# A nanobody against a Vogesella substrate-binding protein

The target is the substrate-binding protein of an ABC-type amino acid transporter from Vogesella, or possibly one domain of it. Its site combines helices, strands and loops, including the chain's C-terminal tail.

Target sequence: MPKLMITLSLVAVLSAGISQAEELRVGVAESDAPPIVVLDARHQLAPSLSYDLGRALATALGAGASFHLLSRNRVEPAVERSEVDIICNSNPAWFSNAARLSWTRDVYPQIERVVTSKTLPRQIAANMDMSGLRIGVIRGYHYPELDVLWQQGKATRVDHARLDSSLKALGMGGVDAVITSELELAGWARDNAAAAQRIKVQPWVVSTRQTYCAVAPKPRYSLAQVDRAIAALAHDGEIQRILQRYQWKPR

Starting nanobody: QVQLQESGGGLVQAGGSLRLSCAASERTSSINIMGWFRQGPGKEREFAAAINLLFDDTYYADSVKGRFTISRDNDKNTVYLQMNSLKPDDTAVYYCAASDYLLLSNPYSPSEYDYWGQGTQVTVSS

Backbone model:
């Protein structure tokens, strides 16, 4: 950059420090479905809830944002090793080793539901109502409210890389139920109207859990800084505006 | 701001039928749930029926199951309540309600609905 070379060689320490402090490294799980994560044709993060939140946090910190797409199994190692500064849309209950990380205040809730065919002759009002079922879930995610079913052999866990694969399997009879969030399910239904009319959202709410940002052990921005940024975005209504942009009004 | 317009109320003899309609003002709105509540003379407002517009999931009060049918048009922002085998106890003001929540945890509760119409009178004579 000719302007940095020409004018500020004597201020190199200040300019270098400013460059290092201007980037928040945001990890993003590529397994999160639209509208939480949207990937463009080049497999890059596009405008989505995670993109907008990461940018808003970076701006509140006086920084730019860099986004690091991670496969689900890479999320925890990447943040534990400080390869990224934060990963949002996260809860300690979903992490294998949450105690190695710091956790911000809550950002927004996730509400998880059970989806079945309308022709399933069973109503699912509690976890044990899924006994004997093949249950489609996202590979690498933790489902604490369902763990008794797999650990006791009462139901079969069927892993899929993405929600749309799990819902396709439901429509083809490859699974009996799918576990997903309300936001991701509604996003899918808008893109798949005919298929959506053949499924039923069961009355059992699997979980209502707040999401947080997990903060790396050696972050560029401290837990206290990220926490204040979240608080400021909440206070000025920016978190609500981001959620409303994706037609999301959580309970 | 979403506005709801009910129509189709009126006077009907017991055993008769009516069809109520409710149109939401915004076709591109985030309205995902529409329903009907009713308030009879000297009674509290009570749930009658609801539909989730994304999944066509329907919900009915026990008092109307088998007699009332909720449906929607292809535009997703207009719903109908077909009321058959009407009884004098069905006499009420019927309110359209709507929610921009994606799913309802309790479709029976008026607190789950953000938008309300002004109501339409249904009178069932003996």
């Amino acid at each position: 950059m000719p302007k940095l070379m020409i004018t500020l060689s004597l201020v190199a320490v200040l300019s270098a420090g400013i460059s290092q402090a201007e980037e928040l490294r945001v990890g993003v799980a590529e397994s999160d479905a639209p509208p939480i994560v949207v990937l463009d044709a080049r497999h890059q993060l596009a405008p989505s809830l995670s993109y907008d939140l990461g940018r808003a946090l970076a701006t509140a910190l006086g920084a730019g944002a860099s986004f690091h797409l991670l496969s689900r199994n890479r999320v925890e190692p990447a943040v534990e090793r400080s390869e990224v500064d934060i990963i949002c849309n996260s809860n300690p209950a979903w992490f294998s080793n949450a105690a190695r990380l710091s956790w911000t205040r809550d950002v927004y809730p996730q509400i998880e539901r059970v989806v079945t065919s309308k022709t399933l002759p069973r109503q699912i009002a509690a976890n044990m109502d899924m006994s004997g079922l093949r249950i489609g879930v996202i590979r690498g995610y933790h489902y604490p409210e369902l763990d008794v079913l797999w650990q006791q052999g009462k139901a079969t866990r069927v892993d899929h890389a993405r929600l749309d694969s799990s819902l396709k399997a439901l429509g083809m009879g490859g699974v009996d139920a799918v576990i997903t969030s309300e936001l991701e399910l509604a996003g899918w239904a808008r893109d798949n109207a005919a298929a959506a009319q053949r499924i039923k959202v069961q009355p059992w709410v699997v979980s209502t859990r707040q999401t947080y940002c997990a903060v790396a052990p050696k972050p560029r921005y401290s837990l206290a800084q990220v926490d204040r940024a979240i608080a400021a975005l909440a206070h000025d209504g920016e978190i609500q505006r981001i959620l409303q942009r994706y037609q999301w009004k959580p309970r | 701001q979403v506005q709801l317009q009910e129509s189709g109320g009126g006077l009907v003899q017991a055993g008769g039928s009516l069809r109520l309609s409710c149109a939401a003002s915004e076709r591109t709105s985030s309205i995902n749930i529409m329903g009907w509540f009713r308030q009879g003379p000297g009674k509290e407002r009570e749930f009658a029926a609801a539909i989730n517009l994304l999944f066509d999931d329907t919900y009915y009060a026990d008092s109307v199951k088998g007699r009332f049918t909720i449906s929607r048009d292809n535009d997703k922002n207009t719903v109908y309540l077909q009321m058959n085998s009407l009884k004098p106890d069905d006499t009420a003001v019927y309110y359209c309600a709507a929610s921009d929540y994606l799913l309802l945890s309790n479709p029976y509760s008026p607190s789950e609905y953000d938008y309300w119409g002004q109501g339409t009178q249904v009178t069932v004579s003996s």

All structures and binding effects here are computed predictions, and none is a measurement. Residues are numbered sequentially along each chain, not by an antibody scheme. Each step makes one or more replacements in the incumbent, the best nanobody so far.

## CDR3 and CDR2 along the helices and strands

Is Leu103→Val in CDR3 predicted to strengthen or weaken binding? It is predicted to weaken it greatly. Leu103 rests against the target's Arg113, Glu182 and Val201, and its backbone hydrogen-bonds to Arg251. The valine variant cannot be placed reliably on the target, so the cause is unclear, and the starting design stays.

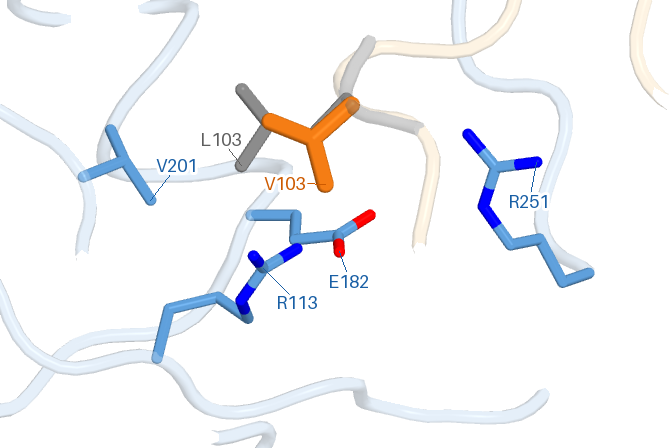
Leu103→Val laid onto the earlier pose near target Arg113, Glu182, Val201 and Arg251, with the old side chain gray, the new one orange and target residues blue. The close-ups each come from a single predicted structure, whose polar contacts are dashed; a bond that most other predictions lack is treated as absent in the text.

True or false: Leu54→Val in CDR2 would outperform the incumbent? True, according to the prediction, and Val54 is carried forward. Leucine leans on the target's Ala186, whereas valine only grazes Ala189, Ala196 and Gln197. Elsewhere, binder Asp100 gains a hydrogen bond to target Gln244, while binder Phe55 and Leu102 give up some packing. The shorter side chain may let the loops settle differently.

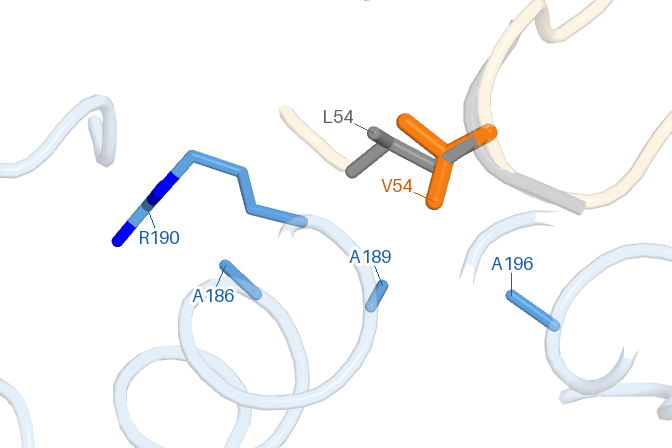
Leu54→Val beside target Ala186, Ala189, Arg190 and Ala196.

## The loops around the target's tail

Is Ser105→Asp in CDR3 expected to give a stronger or weaker binder? Stronger, and Asp105 is kept. Serine hardly reaches the target's Arg251, but aspartate lies against it and forms a salt bridge. Pairing these opposite charges probably explains the gain, perhaps helped by a new hydrogen bond from binder Asn32 to the backbone of target Gln247.

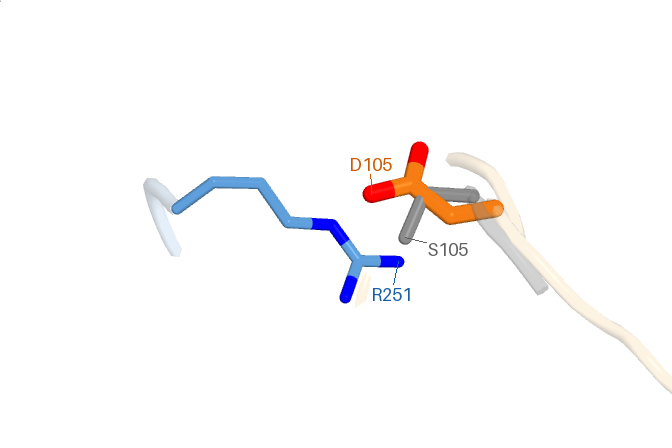
Ser105→Asp beside target Arg251.

Suppose Ser30→Leu is made in CDR1: is that an upgrade? No, the prediction is more of a wash, so serine stays. Both side chains merely brush the target's Gln244 and Gln247, and leucine seems to find nothing to bury itself against. The binder's Asn32 hydrogen bond and Asp100's packing against target Lys249 disappear without evident cost.

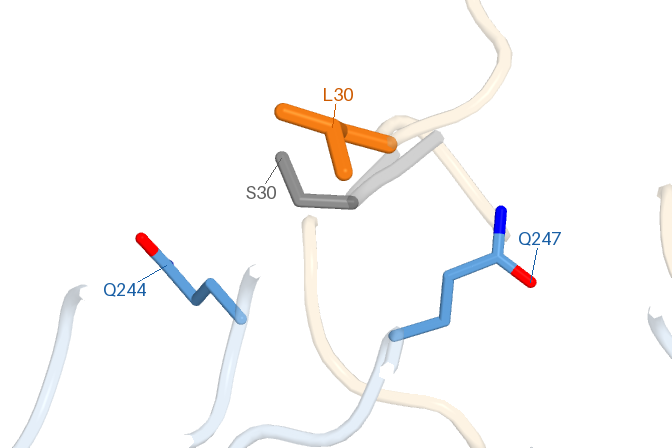
Ser30→Leu beside target Gln244 and Gln247.

Would Ser29→Asn, Ser30→Arg and Asp114→Ser together make the binder better? Probably not; predicted binding looks unchanged, and none is kept. In CDR1, Asn29 loses serine's faint contact and Arg30 only skims the target's Gln247. In CDR3, Ser114 gives up the salt bridge to target Lys249, but binder Asp100 forms one instead, which may compensate.

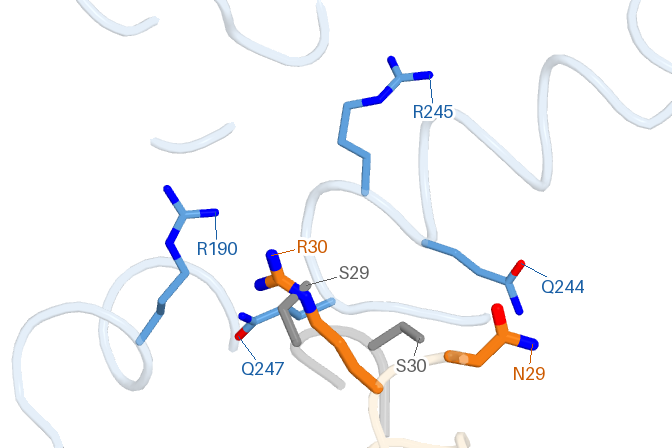
Ser29→Asn and Ser30→Arg near target Arg190, Gln244, Arg245 and Gln247.

Is Tyr101→Ile in CDR3 predicted to strengthen or weaken binding? It is predicted to weaken it sharply, so tyrosine stays. The ring lies against the target's Lys249 and Arg251, whose long side chains suit a flat aromatic face. Isoleucine touches Gln244, Gln247, Trp248 and Lys249 but leaves Arg251, and neighboring binder residues lose contacts. Reaching more residues apparently cannot make up for the ring.

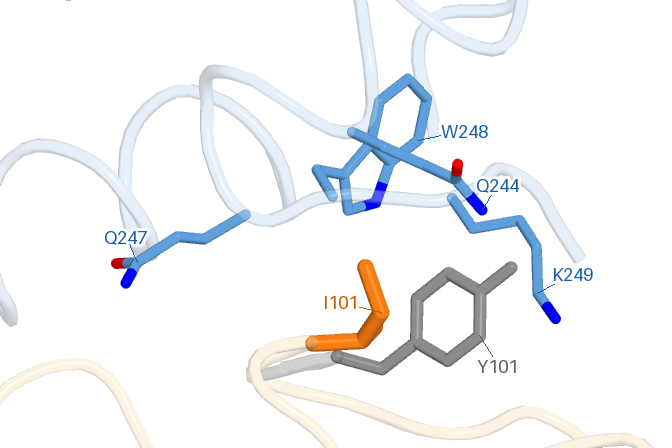
Tyr101→Ile near target Gln244, Gln247, Trp248 and Lys249, with the old binder laid onto the new pose.

True or false: Tyr101→Trp would beat the incumbent? False; it is predicted to fall far behind and is dropped. Tryptophan keeps the target's Lys249 and Arg251 and adds Pro250, so the contacts do not explain the loss. Its larger double ring may simply fit less comfortably.

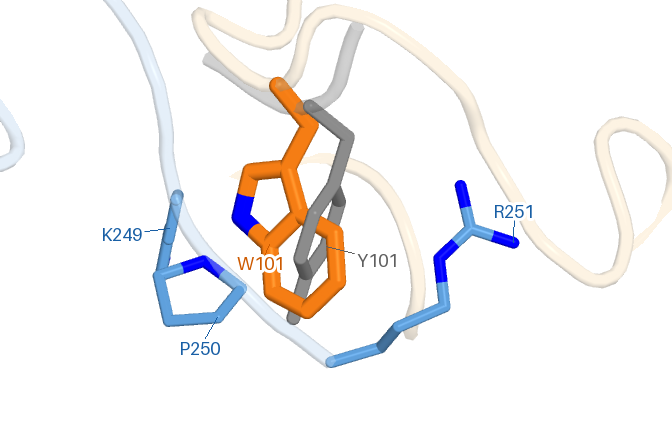
Tyr101→Trp beside target Lys249, Pro250 and Arg251.

Is Tyr101→Glu modelled as a stronger or weaker binder? Much weaker, so it too is set aside. Glutamate could in principle pair with the target's Lys249 or Arg251, yet no dependable pose emerges. This suggests that opposite charge is no substitute for the ring here.

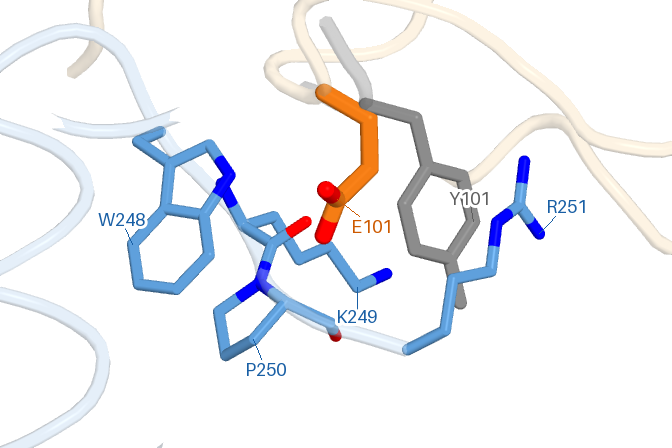
Tyr101→Glu laid onto the earlier pose near target Trp248, Lys249, Pro250 and Arg251.

## Across the CDR2 and CDR3 contact surfaces

Is swapping in Asp57→Thr in CDR2 an upgrade? No, it is a predicted downgrade, and aspartate stays. In the incumbent, Asp57 forms a salt bridge with the target's Lys118. Neutral threonine scarcely touches that lysine, so the lost charge pair is the likely cost.

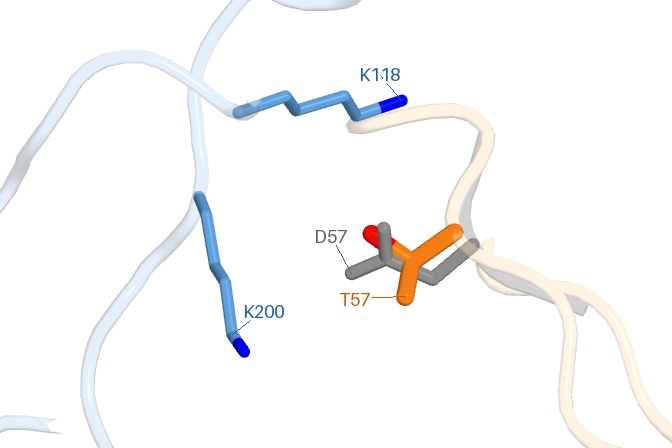
Asp57→Thr beside target Lys118 and Lys200.

Would Leu102→Tyr in CDR3 make the binder better? Probably not; it looks worse in the prediction, and leucine stays. Tyrosine keeps leucine's packing against the target's Glu182, Ala186 and Trp248 and adds hydrogen bonds to the backbones of Ala186 and Lys249. However, binder Leu103 loses its backbone bond to target Arg251, Asp105 no longer packs there, and the Asn32 bond goes. The bulkier ring may gain its contacts at its neighbors' expense.

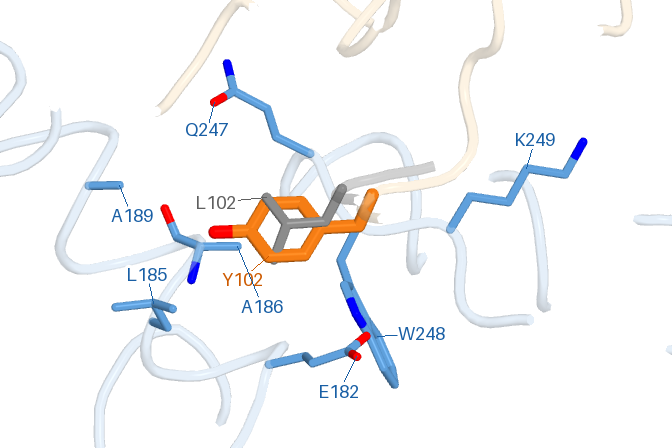
Leu102→Tyr among target Glu182, Ala186, Trp248 and Lys249.

Are Ile31→Phe, Val54→Leu and Asp56→Gly together predicted to strengthen or weaken binding? They are predicted to weaken it severely, and all are discarded. The nanobody adopts a different pose, with Leu54 against the target's Glu182 and Leu185. Gly56 loses aspartate's contact with target Gln197, while CDR1 position 31 has no lasting contact before or after. No single replacement can be blamed.

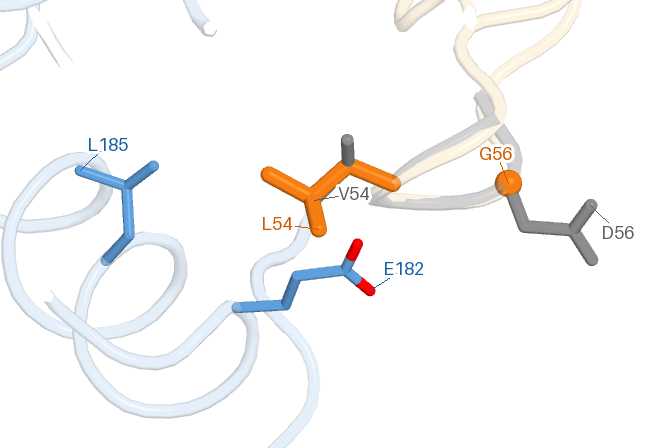
Val54→Leu and Asp56→Gly near target Glu182 and Leu185, with the old binder laid onto the new pose.

True or false: Asp100→Ile, Leu103→Tyr and Glu112→Tyr, all in CDR3, would outperform the incumbent? False; the variant is expected to do far worse and is not kept. Ile100 loses the hydrogen bond to the target's Gln244. Tyr103 leaves Glu182 and Val201 and gives up the backbone bond to Arg251, while Tyr112 loses the salt bridge to that arginine. Binder Tyr101 also moves from Arg251 to Gln244. Loosening the hold on Arg251 plausibly matters, though the effects cannot be separated.

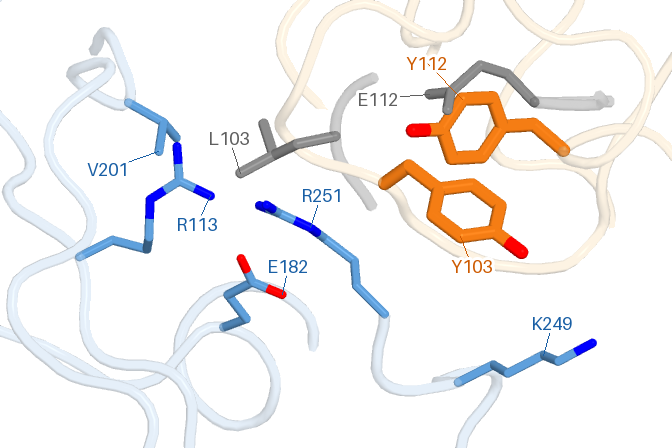
Leu103→Tyr and Glu112→Tyr near target Glu182, Val201, Lys249 and Arg251.

Is Tyr101→Phe a stronger or weaker binder? Neither; it is predicted to be about on par, so the incumbent stands. Phenylalanine lies against the target's Lys249 and Arg251 just as tyrosine does. The hydroxyl therefore seems dispensable, and the single aromatic ring appears to be what counts.

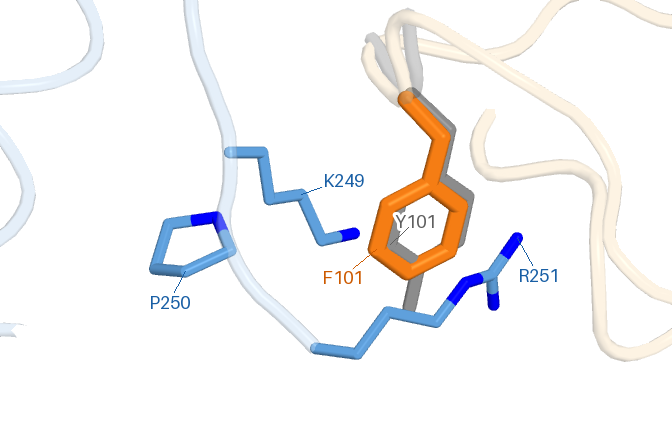
Tyr101→Phe beside target Lys249, Pro250 and Arg251.

Suppose Leu103→Phe goes in: is that an upgrade? No, it is a large predicted downgrade, and it is dropped. The ring keeps the target's Glu182 and Val201 and reaches Leu185 and Trp248, but the backbone bond to Arg251 disappears. Binder Asn32 and Asp100 lose hydrogen bonds too. As with tyrosine here, a ring may displace the CDR3 backbone from the tail.

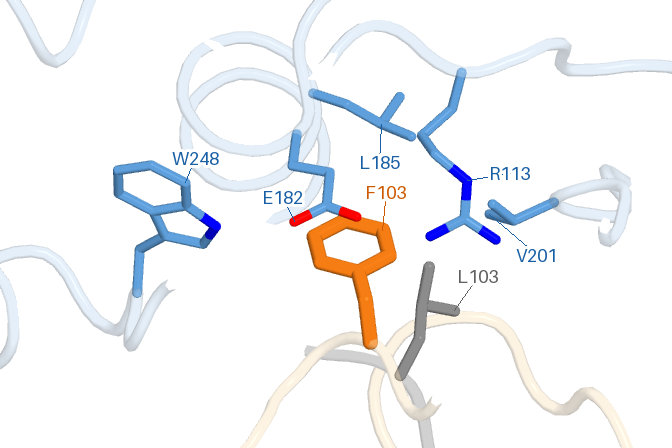
Leu103→Phe among target Glu182, Leu185, Val201 and Trp248.

Would Asp56→Asn, Asp100→Gln and Leu103→Val together make the binder better? Probably, yes: predicted binding improves, and all three enter the incumbent. Asn56 still rests on the target's Gln197. Gln100 keeps Lys249 but releases Gln244, and Val103 leaves Glu182 while keeping Val201 and the backbone bond to Arg251.

These contacts do not explain the gain, and no one replacement can take the credit. Leu103→Val alone fares very poorly in the starting design, so its effect appears to depend on the surrounding sequence.

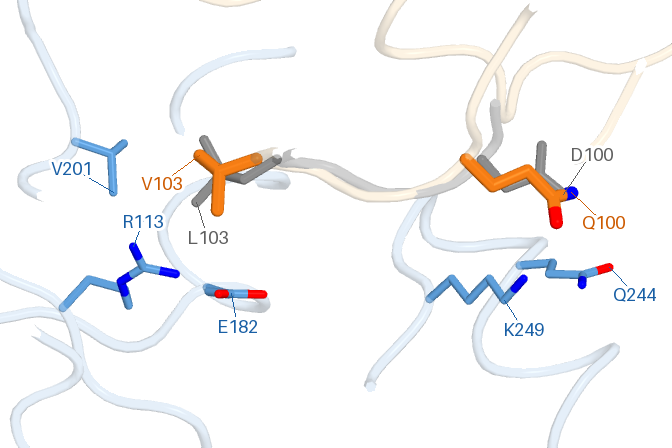
Leu103→Val and Asp100→Gln near target Glu182, Val201, Gln244 and Lys249.

Is Asp57→Gly predicted to strengthen or weaken binding? It is predicted to weaken it greatly, so aspartate stays. Glycine cannot form the salt bridge to the target's Lys118, and the variant has no trustworthy pose. As with threonine, the missing charge probably hurts, and extra loop flexibility may add to the cost.

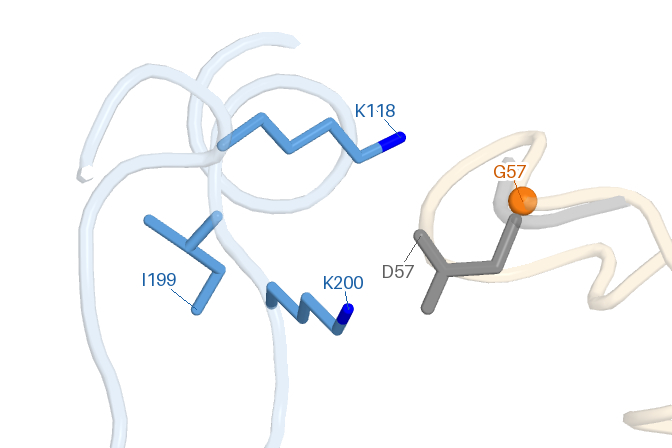
Asp57→Gly laid onto the earlier pose near target Lys118, Ile199 and Lys200.

True or false: Leu102→Val would outdo the incumbent? False; its predicted binding is far poorer, and leucine stays. Leucine reaches the target's Glu182 and Ala186, whereas valine rests only on Trp248. It is probably too short to reach that helix.

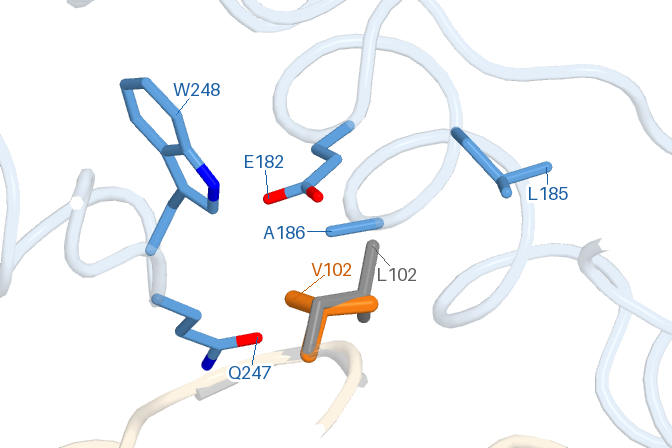
Leu102→Val near target Glu182, Ala186 and Trp248.

## What this target wants

The best design carries Leu54→Val, Asp56→Asn, Asp100→Gln, Leu103→Val and Ser105→Asp. It is predicted to bind far better than the start, with a confidently modelled interface.

Final nanobody: QVQLQESGGGLVQAGGSLRLSCAASERTSSINIMGWFRQGPGKEREFAAAINLVFNDTYYADSVKGRFTISRDNDKNTVYLQMNSLKPDDTAVYYCAASQYLVLDNPYSPSEYDYWGQGTQVTVSS

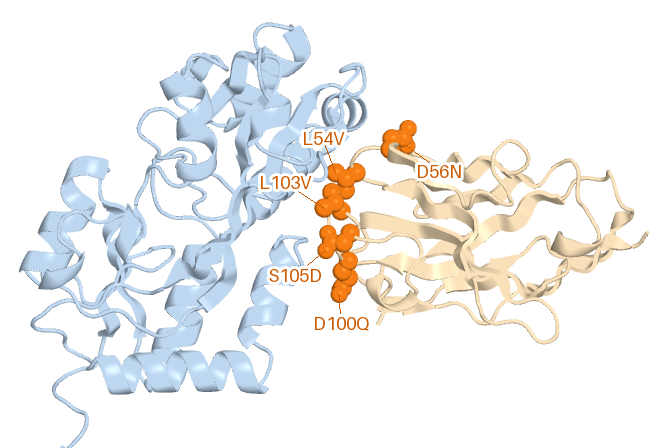
The final complex, with the target pale blue, the binder pale orange and side chains that differ from the start as orange spheres.

At the target's basic tail, the predictions favor acidic partners and a single aromatic ring. Binder Asp105 and Glu112 pair with Arg251, and Asp114 with Lys249, while tyrosine or phenylalanine at binder position 101 lies against both.

Beside these, they favor medium-sized aliphatic side chains. Binder Leu102 reaches the helix at target Glu182 and Ala186. Position 103 takes leucine or, in the final context, valine, touching target Val201 and keeping its backbone bond to Arg251.

In CDR2, they favor valine over leucine at 54 and aspartate at 57, facing target Lys118. Binder Phe55, never replaced, covers the target's Leu185, Ala196, Ile199 and Val201. The CDR1 replacements tried bring no predicted gain.

The predictions argue against isoleucine, tryptophan or glutamate at binder position 101, tyrosine or valine at 102, rings at 103, and removing the charge at 57.